# Substitutions in a minibinder against a glyoxalase-family protein

The target is a glyoxalase/fosfomycin resistance/dioxygenase domain-containing protein.

Target sequence: MKVRGVLTRIFLEPSRLNETVSFYEDLLGEKCALRFEYPEKGLELARIGTFLLIAGSADRVRPFENTRVTFLVDSMEDFEKFFRNHEASGASILDTPKEVPSGVNMRVKHPDGLVAEYVELTASDRA

Starting binder sequence: MTPEEEREAREEAAIIFLALFSPEDQARYERLARYGRDPGAGRDFLQEKFEEILRLVRAGREAMQ

Co-folded model of the target and the binder:
Amino acid sequence: MKVRGVLTRIFLEPSRLNETVSFYEDLLGEKCALRFEYPEKGLELARIGTFLLIAGSADRVRPFENTRVTFLVDSMEDFEKFFRNHEASGASILDTPKEVPSGVNMRVKHPDGLVAEYVELTASDRA
Amino acid sequence: MTPEEEREAREEAAIIFLALFSPEDQARYERLARYGRDPGAGRDFLQEKFEEILRLVRAGREAMQ
């Protein structure tokens, strides 16, 4: 059972995107690794390090704001068992594991209230 | 593209796809397809969106080299 990566989603207005990209580039000492528009949702995305910036008007970002963190994992089965064993501590599985185009995903509420997505990728290699 | 680079691109595309097509969105497309008596159409649509995002990720990563 291993977490391979953690990404944080940041939602913001389009007018703030350029300056926010620059802020994270300066903070992390890394160049923006990816930036593109997704017009059918009215969004523009940028990734710097482990931060995924998602820019859109309030109406366009509201549906996504409830899930802020993605955990990339090596074994969905192990993590599902882990969260079921921690239900007494306040963890709850919001959406049980489901096949998606990219692999398998599960959505969980941590004991502290954090809602996070857990993803095992189809082509993932734990090595 | 090396195997490691391809894996990284697919991982990034997966994260972005899930950010843009929440589990609720995915379930909605699947329900609408079932309602229209074409139960595979929702999954096909979602697969097409993933492939579109993967193409955008690949191009964007190359552009940012």
């Amino acid at each position: 059972m291993k977490v391979r990566g953690v990404l944080t989603r940041i939602f913001l207005e389009p007018s703030r995107l350029n300056e926010t990209v620059s802020f994270y580039e300066d903070l992390l000492g890394e160049k923006c690794a990816l930036r593109f528009e997704y017009p059918e949702k009215g969004l523009e995305l940028a990734r710097i390090g482990t931060f995924l910036l998602i820019a859109g008007s309030a109406d366009r970002v509201r549906p996504f704001e409830n899930t802020r963190v993605t955990f990339l994992v090596d074994s969905m089965e192990d993590f599902e068992k882990f969260f079921r064993n921690h239900e007494a501590s306040g963890a709850s599985i919001l959406d049980t594991p489901k096949e998606v185009p990219s692999g398998v995903n599960m959505r969980v509420k941590h004991p502290d209230g954090l809602v996070a997505e857990y993803v095992e990728l189809t082509a993932s290699d734990r090595a | 593209m090396t195997p490691e680079e391809e894996r990284e691109a697919r991982e990034e595309a997966a994260i972005i796809f899930l950010a843009l097509f929440s589990p609720e969105d995915q379930a909605r497309y699947e329900r609408l397809a079932r309602y229209g008596r074409d139960p595979g159409a929702g999954r096909d649509f979602l697969q097409e969106k993933f492939e579109e995002i993967l193409r955008l990720v690949r191009a964007g990563r190359e552009a940012m080299q």

All structures and binding outcomes described here are computed predictions, not measurements.

## Round 1: I15V

Variant I15V is predicted to preserve affinity. In the binder's first helix, isoleucine and the smaller valine both rest against target L7, T70 and L72, so this largely nonpolar patch seems to tolerate losing a carbon. The starting design remains the running best.

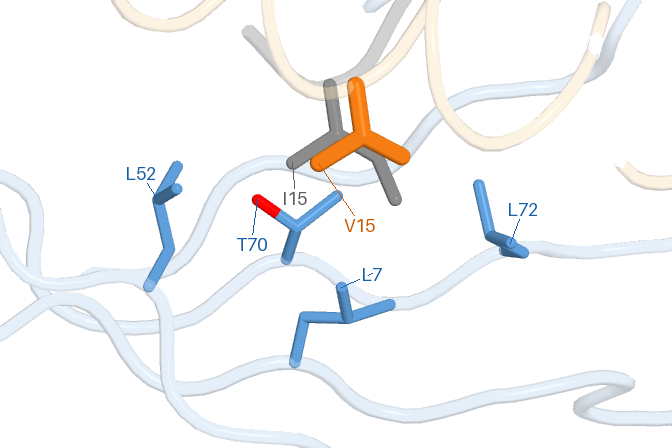
I15V beside target L7, L52, T70 and L72, with the old side chain gray, the new one orange and target residues blue. Only one of the repeated predictions is pictured each time, with dashes for its possible hydrogen bonds; only those that persist from model to model count as bonds in the text.

## Round 2: K49W

Here's what K49W does to this binder: it lowers predicted affinity. K49, in the third helix, forms a salt bridge with target E40, which tryptophan cannot replace. That loss may matter, but the variant cannot be placed reliably on the target, so its contacts are unknown. K49 stays.

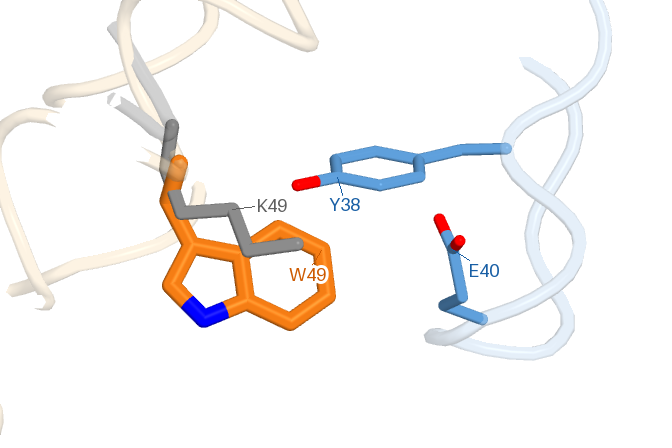
K49W near target Y38 and E40.

## Round 3: E12V/E52F

In a word, the prediction for E12V/E52F is worse. Binder E12 touches target L34 and pairs with target R47, while binder E52 lies near the like-charged target E40. Losing the salt bridge may outweigh any relief from repulsion, but the variant's placement is uncertain and neither substitution is isolated. Both are dropped.

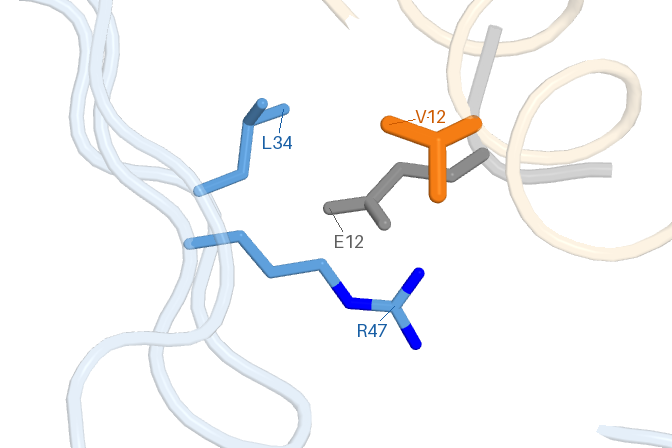
E12V near target L34 and R47.

## Round 4: L56F

Let's talk about L56F, which helps predicted binding. This third-helix leucine lies against target F36 and Y38; phenylalanine keeps those aromatic neighbors and also reaches target P39.

Nearby, binder E52 gains a hydrogen bond to target Y38, binder V57 meets target F36, and binder G60 forms a backbone-to-backbone hydrogen bond with target R35. The benefit may come from the ring or from how the helix settles. This becomes the running best.

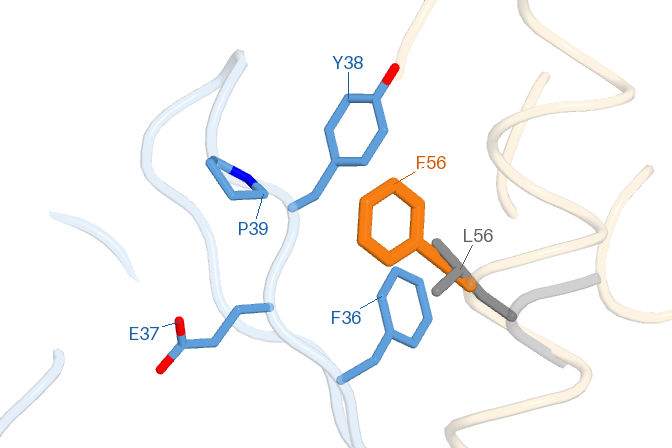
L56F beside target F36, E37, Y38 and P39.

## Round 5: R61K

For the R61K variant, predicted binding strength shrinks sharply. R61, late in the third helix, leans on target L34 despite the nearby positive charge of target R47. Lysine keeps the charge, suggesting that arginine's reach or flat tip matters, though the modelled complex is too uncertain to confirm this. R61 stays.

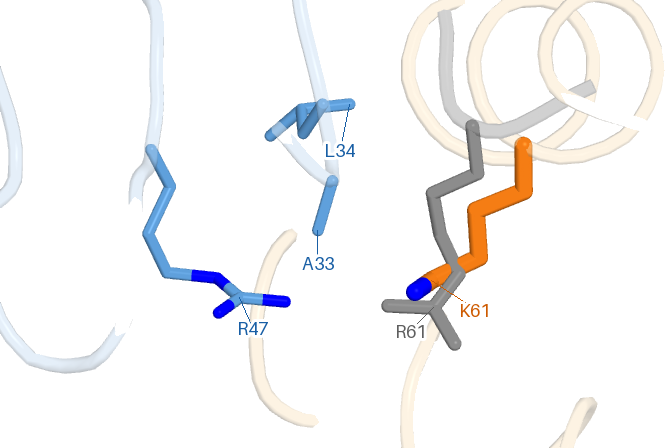
R61K, laid onto the earlier design's pose, near target A33, L34 and R47.

## Round 6: Q26M/Q65R

Q26M/Q65R is predicted to make a much tighter binder than the running best. In the second helix, Q26 grazes target K98 and V100, whereas methionine grazes only K98. The binder's last residue, 65, has no lasting contact in either form.

Elsewhere, binder L20, S22 and D25 gain contacts with target L45, F64 and K41, respectively, while binder F21 leaves target K41 and binder P23 leaves target D95. The effect may therefore be indirect, and this round cannot credit either substitution alone. Both are carried forward.

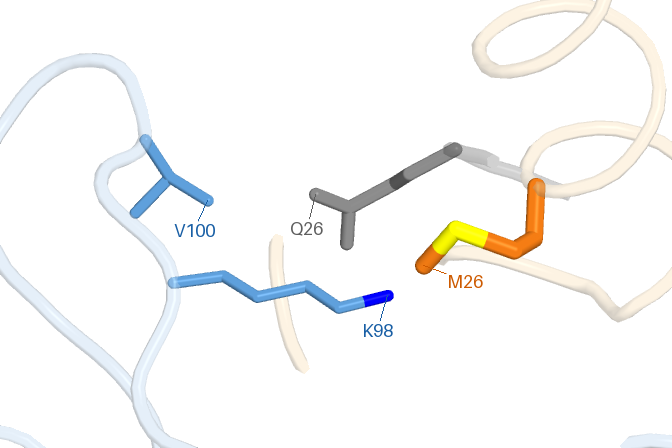
Q26M near target K98 and V100.

## Round 7: E12Q/A19E

Variant E12Q/A19E is computed to lower affinity. In the first helix, A19 only brushes the target, whereas glutamate forms a salt bridge with target R9 and a hydrogen bond to target T70. Meanwhile, binder Q12 keeps target L34 but loses the salt bridge to target R47. That loss, or the cost of stripping water from E19, could outweigh the gains. Neither substitution is kept.

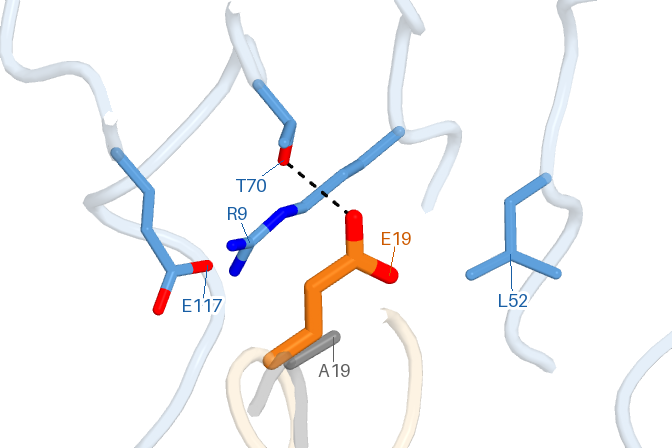
A19E among target R9, L52, T70 and E117.

## Round 8: G60A

Here's what G60A does: it greatly lowers predicted affinity. Alanine touches target L34, but the backbone hydrogen bond to target R35 disappears, and binder R61 and M64 both lose hold of target L34. Even a methyl group appears to hold the third helix away from this target strand. Glycine stays.

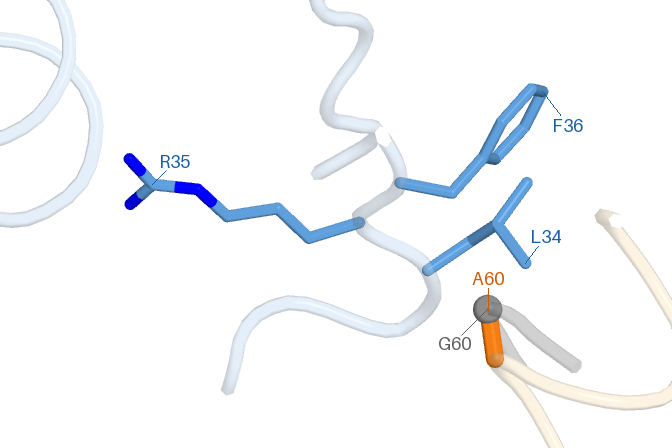
G60A beside target L34, R35 and F36.

## Round 9: M26D/G60Q

Summed up briefly, M26D/G60Q is predicted to be far worse. Binder D26 turns a glancing contact with target K98 into a salt bridge. Binder Q60 lies against target L34 and R35 but lacks glycine's backbone hydrogen bond. The resemblance to G60A makes position 60 a likely cause, although M26D may contribute. Both are dropped.

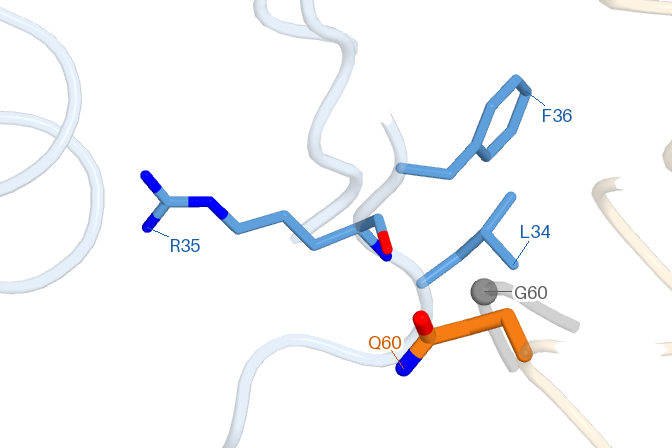
G60Q beside target L34, R35 and F36.

## Round 10: R43Q/F56L

Let's talk about R43Q/F56L, which improves modelled binding. Position 43, in the third helix, has no persistent target contact before or after. Restoring L56 keeps target F36 and Y38 but gives up target P39, and binder E52 loses its hydrogen bond to target Y38.

These contacts do not explain the gain. Since phenylalanine was favored earlier, R43Q may help indirectly, but it is not tested alone. The pair becomes the running best.

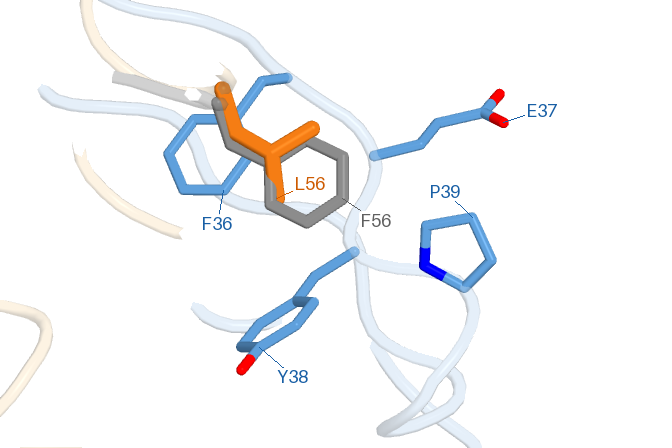
F56L beside target F36, E37, Y38 and P39.

## Round 11: E11D/E24A

For the E11D/E24A variant, predicted binding strength persists. Either acid at position 11, in the first helix, touches target L121. Position 24, in the second, makes no steady contact as glutamate or alanine. The running best is unchanged.

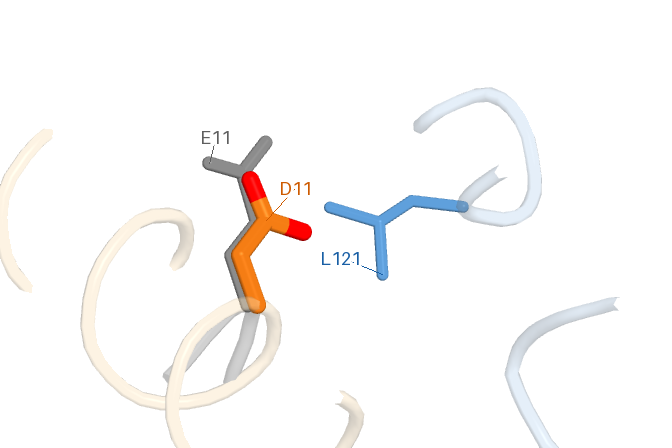
E11D beside target L121.

## Round 12: D25E

D25E is expected to make a looser binder than the running best. Both acids form a salt bridge from the second helix to target K41. With the longer one, however, binder L20 loses target L43 and F64, and binder S22 also loses target F64. The extra carbon may displace this segment, at a cost that new contacts from binder F21 and M26 do not repay. D25 stays.

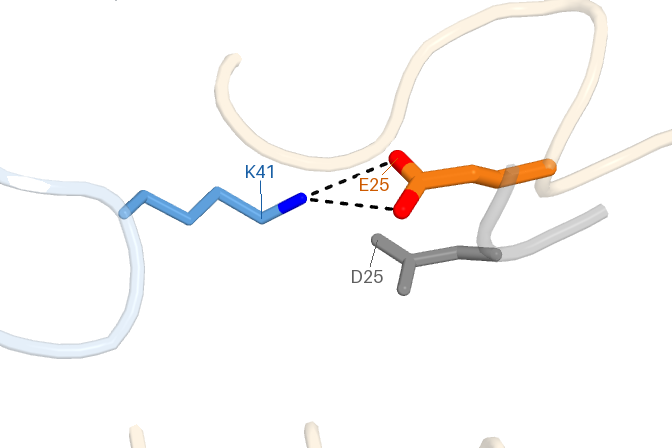
D25E beside target K41.

## Round 13: E11D/M26Q

Variant E11D/M26Q is predicted to lower affinity sharply. Binder D11 still touches target L121, and binder Q26 again skims target K98 and V100. Several shifts from round 6 reverse: binder L20 loses target L45, binder S22 loses target F64, and binder F21 and P23 regain their old partners. Because E11D was tolerated in round 11, losing methionine is the likelier cause. Neither is kept.

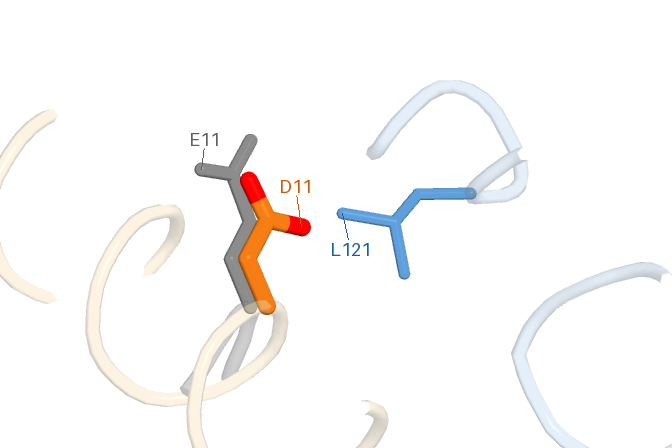
E11D next to target L121.

## Round 14: E11D

Here's what E11D does alone: it leaves predicted affinity about the same. Contact with target L121 survives the shortening. This points to M26Q for the previous round's loss, perhaps because methionine helps position the binder segment around L20 and S22. The running best keeps E11.

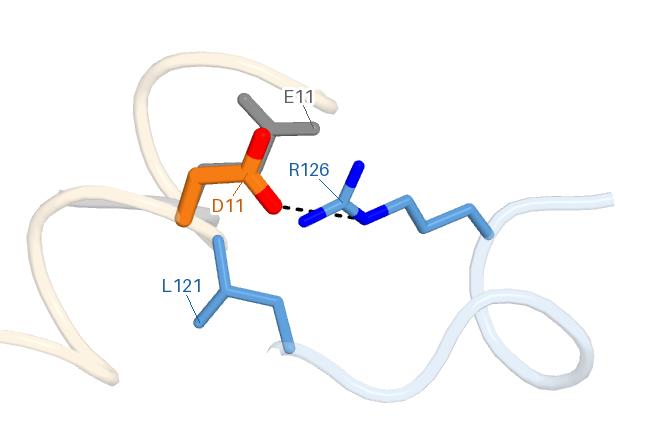
E11D near target L121 and R126.

## Round 15: E11D/E52K

In a word, the computed effect of E11D/E52K is neutral. Binder D11 retains target L121. In the third helix, E52 rests on target Y38 near the like-charged target E40; lysine gives up the former contact for a salt bridge with the latter. These effects may cancel, and the running best stands.

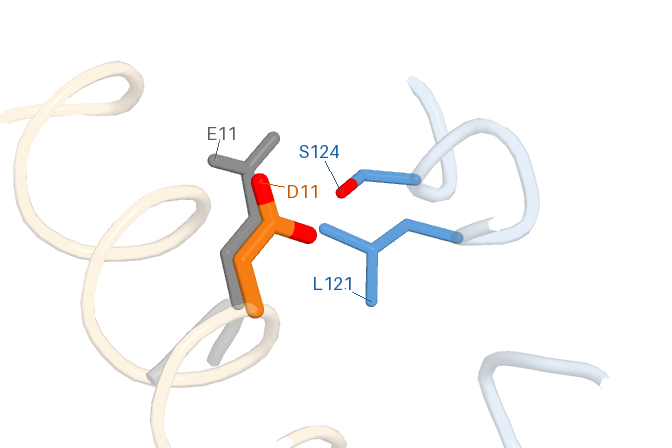
E11D near target L121 and S124.

## Round 16: D25E/E52K

Let's talk about D25E/E52K, which hurts predicted binding. Binder E25 keeps the salt bridge to target K41, and binder K52 again trades target Y38 for target E40. Although the charges pair well, D25E was unfavorable alone and E52K was tolerated in round 15, so the longer acid is probably responsible. Both are dropped.

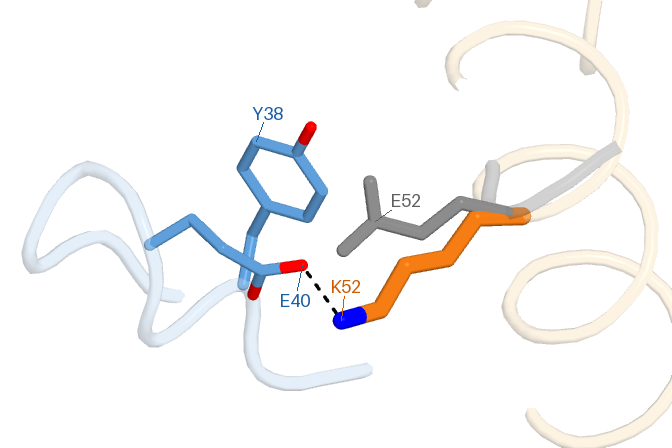
E52K near target Y38 and E40.

## Round 17: E11Y

For the E11Y variant, predicted binding strength shrinks. Tyrosine keeps glutamate's contact with target L121 and extends to target L72, R126 and A127. The added contacts do not explain the decline, though this site may prefer a smaller or acidic side chain. E11 stays.

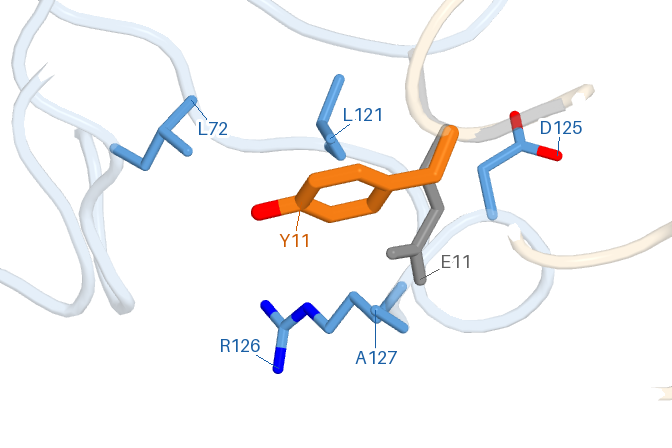
E11Y among target L72, L121, D125, R126 and A127.

## What the predictions favor

The overall best is the round 10 design, which carries Q26M/R43Q/Q65R relative to the start. It is predicted to bind far better than the starting design, with a confidently modelled interface.

Final binder sequence: MTPEEEREAREEAAIIFLALFSPEDMARYERLARYGRDPGAGQDFLQEKFEEILRLVRAGREAMR

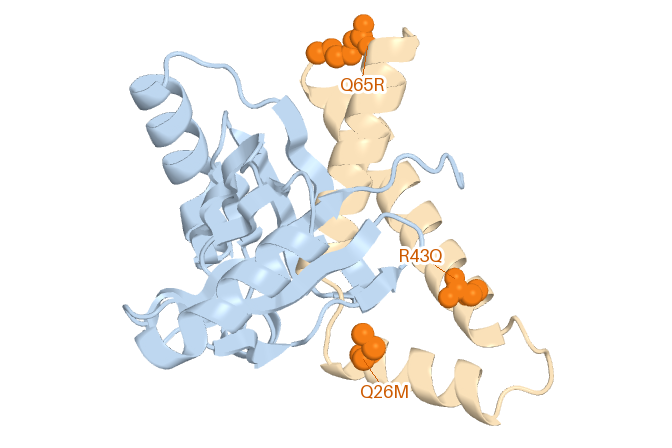
The final complex, with the target pale blue, the binder pale orange and the side chains that differ from the start as orange spheres.

The favored design covers the target's strands and loops with nonpolar side chains. In the first helix, I15 meets target L72, I16 meets target F36 and L45, F17 and L18 meet target V100, and L20 sits among target Y38, L43, L45 and F64. In the third, I53, L56, V57 and M64 line the target stretch from C32 to Y38. Most of these positions were never varied, so their roles rest on modelled contacts.

The clearest preferences in the binder are glycine at 60, allowing a backbone hydrogen bond to target R35; arginine at 61, against target L34; and methionine at 26, which seems to act indirectly. The predictions also favor aspartate at 25 opposite target K41 and, less certainly, lysine at 49 opposite target E40 and glutamate at 12 opposite target R47.

They tolerate valine at 15, aspartate at 11 and lysine at 52. They disfavor alanine or anything likely to crowd position 60, the aromatic residues tried at 11 and 49, and the seemingly conservative R61K and D25E. A new salt bridge alone is no assurance of better predicted binding.